The target is 2-oxoglutarate dehydrogenase E1 from Bacillales.

Target sequence, possibly a single domain: MKVLSIMQPWAMLIVLGVKQFETRSWSTKHRGQLAIHSSKKIDKFACRQEPICSLLAKHGYTAKNLPIGVILATSHLSDCIKVILDTGASARLDDGRLVTGIEYYFGNFSEGRLAWEIQHIKKLDKYIPAKGQLGLWNHTIAASCGTSVRALNESL

Starting minibinder: DDEDEEKERQFHFFQKVIRRKAKKAFKKSGDEKKVEKFIKIVMKLAKEGGDPEEVLKKVKKIV

Here is the predicted structure of the unmutated complex.
Amino acid sequence: MKVLSIMQPWAMLIVLGVKQFETRSWSTKHRGQLAIHSSKKIDKFACRQEPICSLLAKHGYTAKNLPIGVILATSHLSDCIKVILDTGASARLDDGRLVTGIEYYFGNFSEGRLAWEIQHIKKLDKYIPAKGQLGLWNHTIAASCGTSVRALNESL
Amino acid sequence: DDEDEEKERQFHFFQKVIRRKAKKAFKKSGDEKKVEKFIKIVMKLAKEGGDPEEVLKKVKKIV
């Protein structure tokens, strides 16, 4: 399964469903399954800012207890879209979408960056310890965690 | 790659926070030049290895 390493608290904000775009200076042709990995780095300053502090606290998280060095969740990478305009309050994506508000605030939508659209977050029952790697890397994830969720969804 | 992304992300978000705080502090004046000067000073001090919160407190006392 493809894995993306993200520093905290941004990894947790994605897992909690508050942040749906992760931006990078590079694109990928990969679509489909994407695991979300928390790197070992925590932005403690960001963790103390509102609304991040309150959002984390609602789920029992602080800078001191955020999970790091682990795979947190599986997801679906649906798109990778170039940012074509950044006004300082909003951003325009190449597909015509406008990013505003909290999503804009939580990301670096500078012009020329790539917005990775992450959907269908499935938080793991147990986080999987893993050493983060550069870019988009591969990890063998226990099939029971991801497969069980997919099997249940198919019954719907 | 990822280290550069993490550093850039930290500085980018820090700048967003500083801009919001500066805009609130200079709200009545509406002076965009004061906001930009404040941001430049804070970002310079933070890049020199300062703790972001301590840098904010120090610059806020000056302004």

All structures, and the effect of every mutation, are inferred from computer predictions rather than measured.

## Trial 1: Positions 9, 10 and 12

The binder bearing R9Q, Q10S and H12N is predicted to engage the target about as tightly as the reference, the best design so far (here, the starting sequence). In the binder's first helix, Gln9 trades arginine's salt bridge with target Glu22 for hydrogen bonds to the target backbone at Phe106 and Asn108. Binder Ser10 hydrogen-bonds to target Asp43, and Asn12 keeps histidine's bond to target Asn108. Positions 9 and 10 both stop packing against target Met7, so gains and losses may cancel.

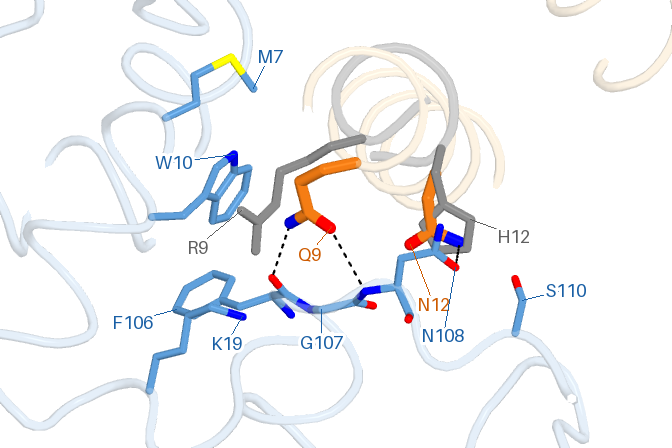
R9Q and H12N near target Trp10, Phe106 and Asn108, with old side chains gray, new ones orange and target residues blue. These views use one predicted model apiece and draw its polar contacts as dashes; the text follows the consensus of the predictions, so the two can differ.

## Trial 2: Positions 2, 16, 17 and 20

With D2M, K16L, V17H and R20F, predicted engagement likely remains steady. Binder Met2 gives up a salt bridge with target Arg24, while Leu16 and Phe20 lie against target Tyr104 and Tyr105 without their predecessors' hydrogen bonds. New bonds from binder His17 to target Gln49 and Tyr105 may compensate.

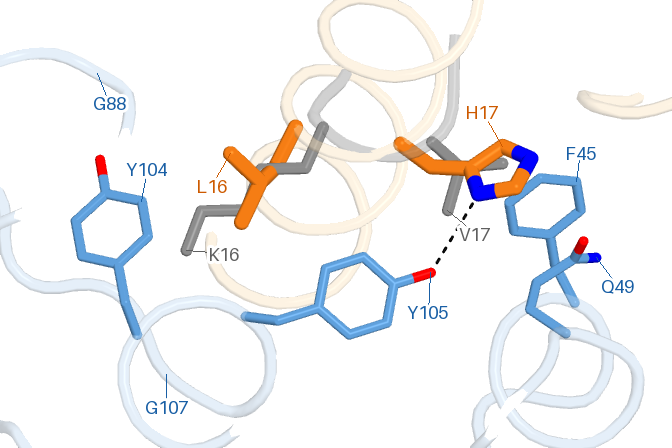
K16L and V17H beside target Phe45, Gln49, Tyr104 and Tyr105.

## Trial 3: Position 9

In a word, the prediction for R9Q alone is neutral. Binder Arg9 pairs with target Glu22 but also sits near the target's positive Lys19 and Arg24. Glutamine removes attraction and repulsion together while still touching target Met7 and Trp10, which may explain the even result.

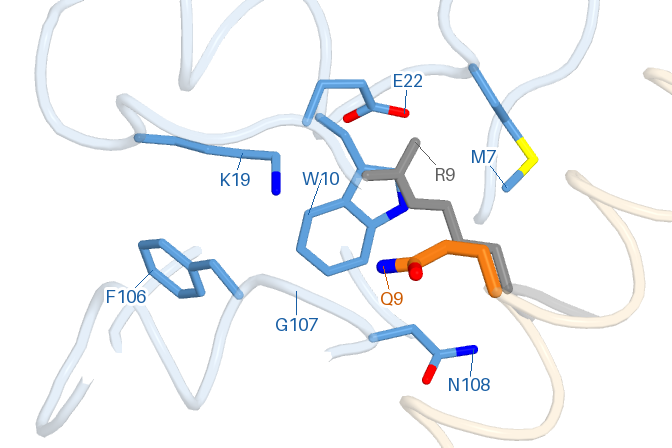
R9Q among target Met7, Trp10, Lys19 and Glu22.

## Trial 4: The amino terminus

Under D1P, D2E, E5D and E6H, the modelled interface becomes neither stronger nor weaker. Binder positions 2 and 5 lose their salt bridges with target Arg24 and Arg113, and position 6 loses its hydrogen bond to target Ser39. These polar links seem to contribute little overall, perhaps because water competes for them.

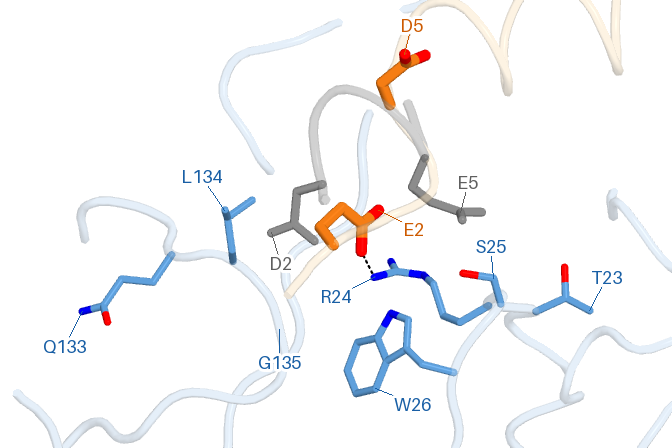
D2E and E5D near target Arg24, Ser25 and Leu134.

## Trial 5: Position 12

Relative to the reference, H12S leaves the predicted association essentially unchanged. Serine still rests against target Asn108 but lacks histidine's hydrogen bond to it, suggesting that this bond is dispensable.

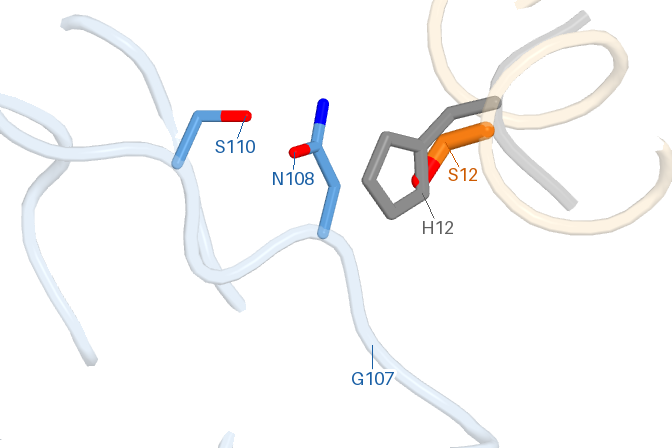
H12S beside target Gly107 and Asn108.

## Trial 6: Positions 2, 9, 10 and 17

The binder bearing D2N, R9V, Q10H and V17S is expected to hold the target about as tightly as the reference does. The salt bridges of binder positions 2 and 9 disappear, although valine preserves contact with target Met7 and Trp10. Binder His10 and Ser17 add hydrogen bonds to target Asp43 and Gln49, respectively, possibly offsetting the losses.

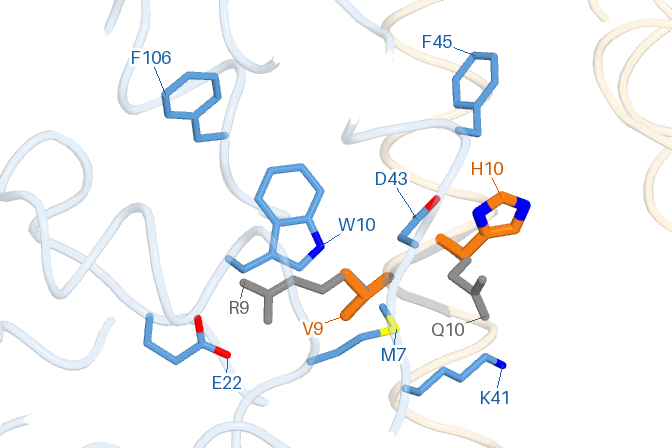
R9V and Q10H near target Met7, Trp10 and Asp43.

## Trial 7: Positions 2, 9, 42 and 53

For the D2L, R9Q, V42A and E53N variant, computed engagement likely stays level. In the binder's third helix, Asn53 only grazes target Phe45 and Arg48, where glutamate packs against both and pairs with the arginine. Binder positions 2 and 9 also shed their salt bridges, again suggesting that these charge pairs are optional. Position 42, in the second helix, has no lasting target contact before or after.

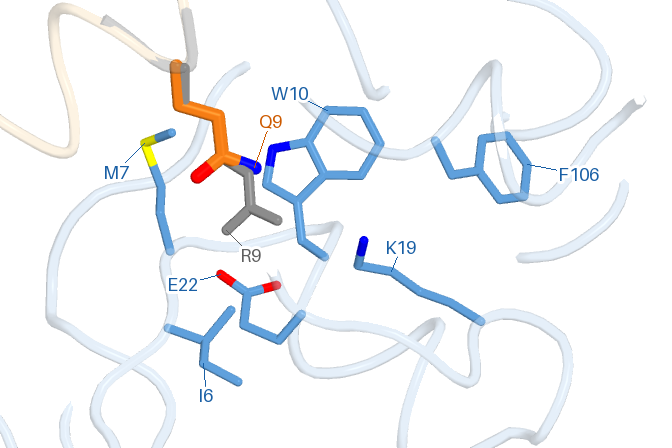
R9Q near target Met7, Trp10 and Glu22.

## Trial 8: Position 12

Summed up in a word, the computed effect of H12N is neutral. Asparagine's amide reproduces histidine's hydrogen bond and packing with target Asn108, consistent with a like-for-like polar exchange.

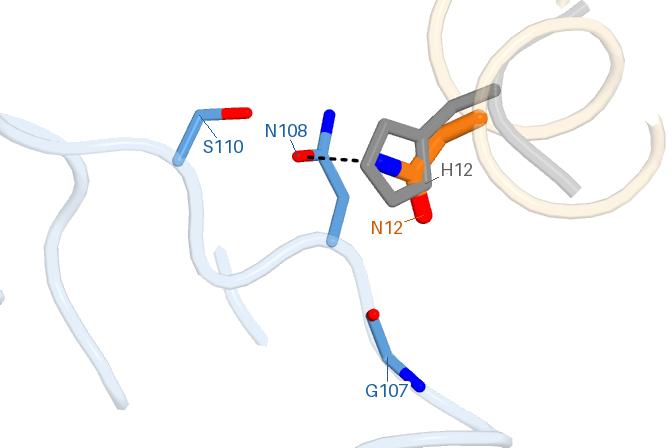
H12N beside target Asn108 and Ser110.

## Trial 9: Position 53

Under E53Y, the interface is predicted to be neither stronger nor weaker. Tyrosine keeps the packing against target Phe45 and Arg48 but forfeits the salt bridge to Arg48 and the hydrogen bond to target Gln49. Its broad ring may make up the difference, or those polar links may matter little.

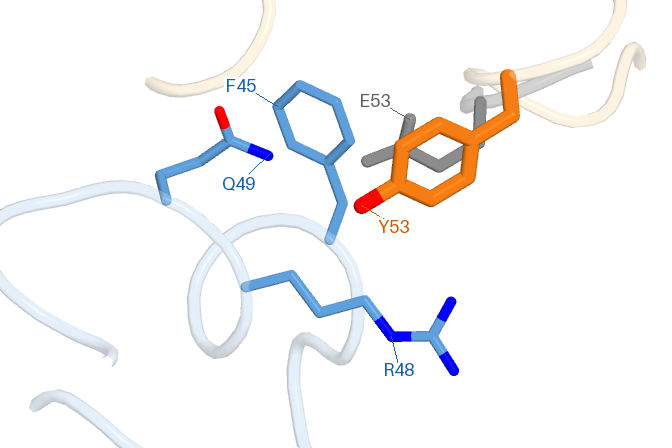
E53Y beside target Phe45, Arg48 and Gln49.

## Trial 10: Positions 1, 2, 5 and 13

Relative to the reference, the combination of D1Y, D2E, E5M and F13R greatly weakens the predicted association. The variant cannot be placed reliably on the target, so its contacts are unknown. In the reference, binder Phe13 nestles among target Trp10, Ala46, Gln49, Ile52 and Tyr105. A charge in this largely nonpolar pocket is a plausible cause, though the other three mutations may contribute.

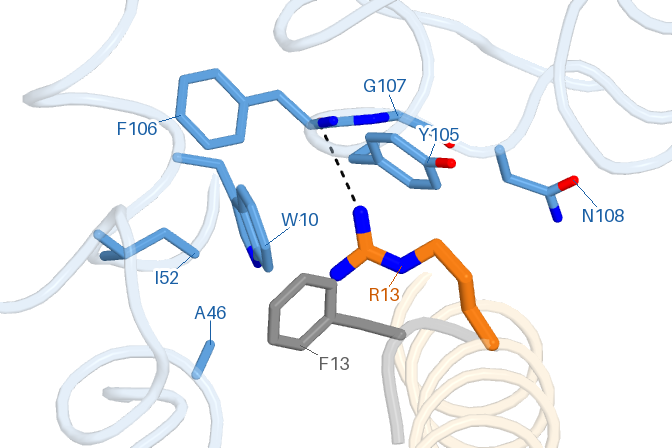
F13R with target Trp10, Ala46, Ile52 and Tyr105.

## Trial 11: Positions 5, 8, 13 and 21

The binder bearing E5I, E8D, F13M and K21N is predicted to engage the target less tightly than the reference does. Binder Met13 reaches target Trp10, Ala46 and Tyr105 but misses Gln49 and Ile52, and the binder shifts. A flexible chain may fill the pocket less well than a ring. However, binder Ile5 also loses contact with target Arg24 and Arg113, so the cause is not isolated.

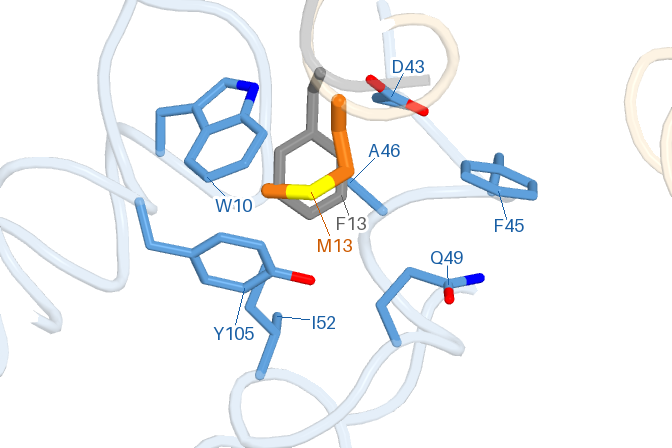
F13M among target Trp10, Gln49, Ile52 and Tyr105.

## Trial 12: Position 9

The R9V variant's modelled engagement likely remains steady. Valine touches target Met7 and Trp10 as arginine does, without the salt bridge to target Glu22. Together with R9Q, this suggests that the position needs no charge.

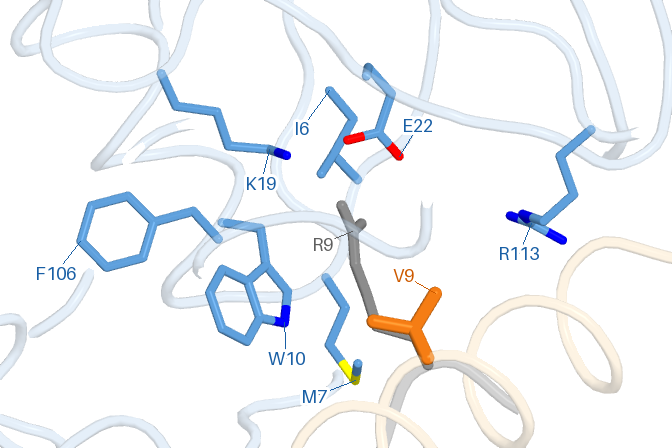
R9V near target Met7, Trp10 and Glu22.

## Trial 13: Position 56

In a word, the prediction for L56F is better. Leu56, in the binder's third helix, makes no consistent target contact, whereas phenylalanine reaches target Phe45. Packing between the two aromatic rings plausibly outweighs the contacts lost elsewhere, including that of binder Pro52 with the same Phe45. This variant becomes the reference.

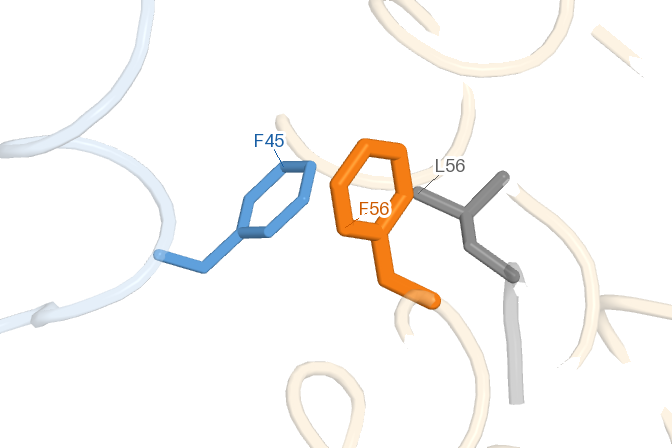
L56F beside target Phe45.

## Trial 14: Positions 9, 12 and 52

Under R9Q, H12S and P52Y, the modelled interface becomes stronger. Binder Gln9 hydrogen-bonds to the target backbone at Phe106 and Asn108, and binder Glu5 gains bonds to target Ser25. Binder Ser12 stays against target Asn108, while Tyr52 has no stable target contact. R9Q and H12S are each neutral in the starting design, so the gain may depend on their combination, on Tyr52 or on the presence of Phe56. All three mutations carry forward.

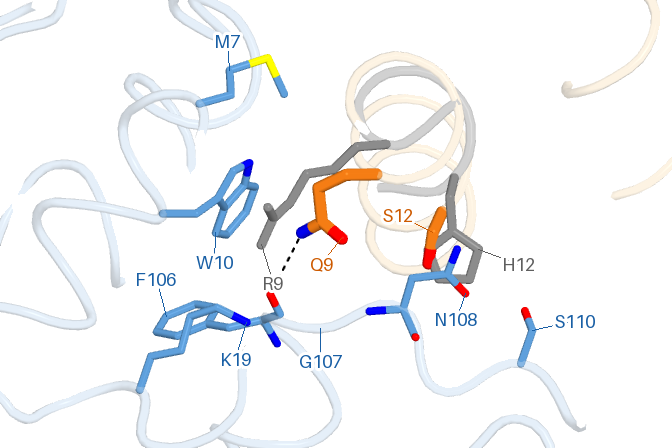
R9Q and H12S near target Trp10, Phe106 and Asn108.

## Trial 15: Position 13

Compared with the reference, F13T sharply weakens the predicted association. Threonine abandons the whole pocket around target Trp10, Ile52 and Tyr105, touching only target Gly107, and the binder moves. This single mutation isolates the importance of binder Phe13: a small polar side chain apparently cannot replace its ring.

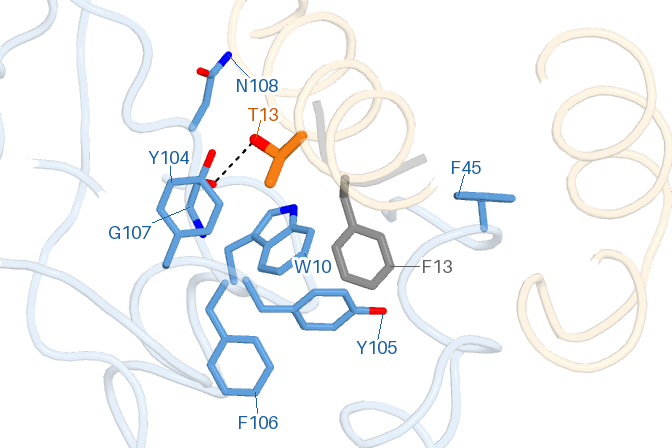
F13T near target Trp10, Phe45, Tyr105 and Gly107.

## Trial 16: Positions 5, 10, 22 and 53

The binder bearing E5D, Q10S, A22L and E53N is predicted to engage the target more tightly than the reference does. Binder Asp5 keeps the salt bridge to target Arg113, and adds packing with target Ser25 and a hydrogen bond to Trp26. Binder Ser10 bonds to target Asp43. Binder Asn53 exchanges a salt bridge for packing against target Phe45 and Arg48, and binder Tyr52 now meets Phe45 too. Binder Leu22 makes no lasting target contact.

No single mutation can take the credit, and context seems important, since Asp5 finds no stable partner in trial 4. All four join the reference.

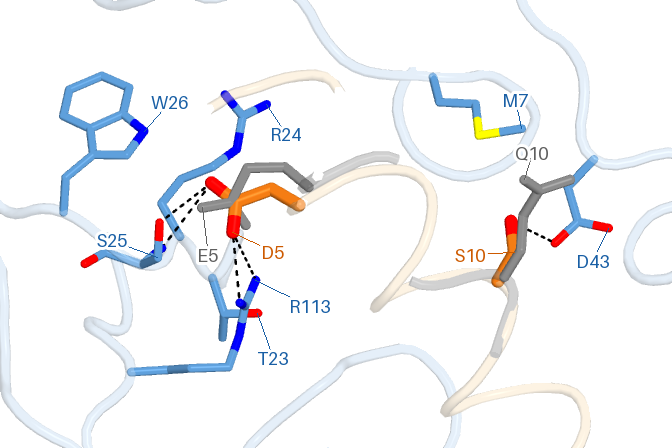
E5D and Q10S near target Ser25, Trp26, Asp43 and Arg113.

## Trial 17: Positions 6, 13 and 53

With E6Q, F13L and N53Q, predicted engagement likely fades, and by a large margin. Binder Leu13 remains hydrophobic but no longer reaches target Phe45, Gln49 or Ile52. Binder Gln6 loses the links to target Ser39 and Lys41, and binder Gln53 merely brushes target Phe45 and Arg48. An underfilled pocket fits the other results at position 13, although these additional losses may share the blame.

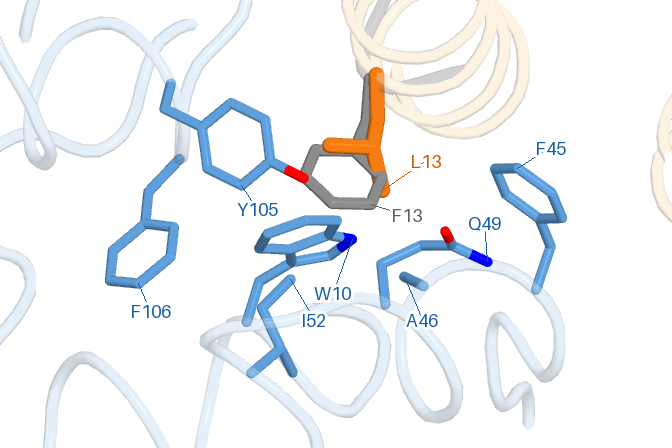
F13L among target Trp10, Phe45, Ile52 and Tyr105.

## What the predictions favor

The best design comes from trial 16 and is predicted to bind far better than the start. It carries E5D, R9Q, Q10S, H12S, A22L, P52Y, E53N and L56F.

Final sequence: DDEDDEKEQSFSFFQKVIRRKLKKAFKKSGDEKKVEKFIKIVMKLAKEGGDYNEVFKKVKKIV

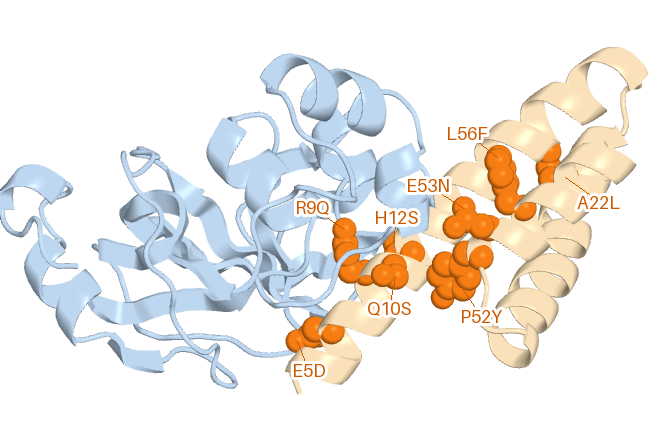
The final complex, with the target pale blue, the binder pale orange and side chains that differ from the start as orange spheres.

The predictions favor an aromatic center. Binder Phe13 fills the pocket formed by target Trp10, Phe45, Ala46, Gln49, Ile52 and Tyr105. Binder Phe14, Val17, Tyr52, Asn53 and Phe56 surround target Phe45, with L56F the only mutation shown to improve predicted binding on its own. Nearby, the long side chains of binder Lys16 and Arg20 cover target Tyr105.

Around this center, the favored design uses compact polar side chains: binder Asp5 for target Ser25, Trp26 and Arg113, binder Gln9 for the target backbone, and binder Ser10 for target Asp43. Their benefit appears only in combinations. Binder positions 2, 9, 12 and 53 tolerate varied chemistry, and the salt bridges at 2, 9 and 53 seem expendable.

The main thing to avoid is replacing binder Phe13: every variant tried with a charged, small polar or nonaromatic hydrophobic residue there is predicted to bind more weakly.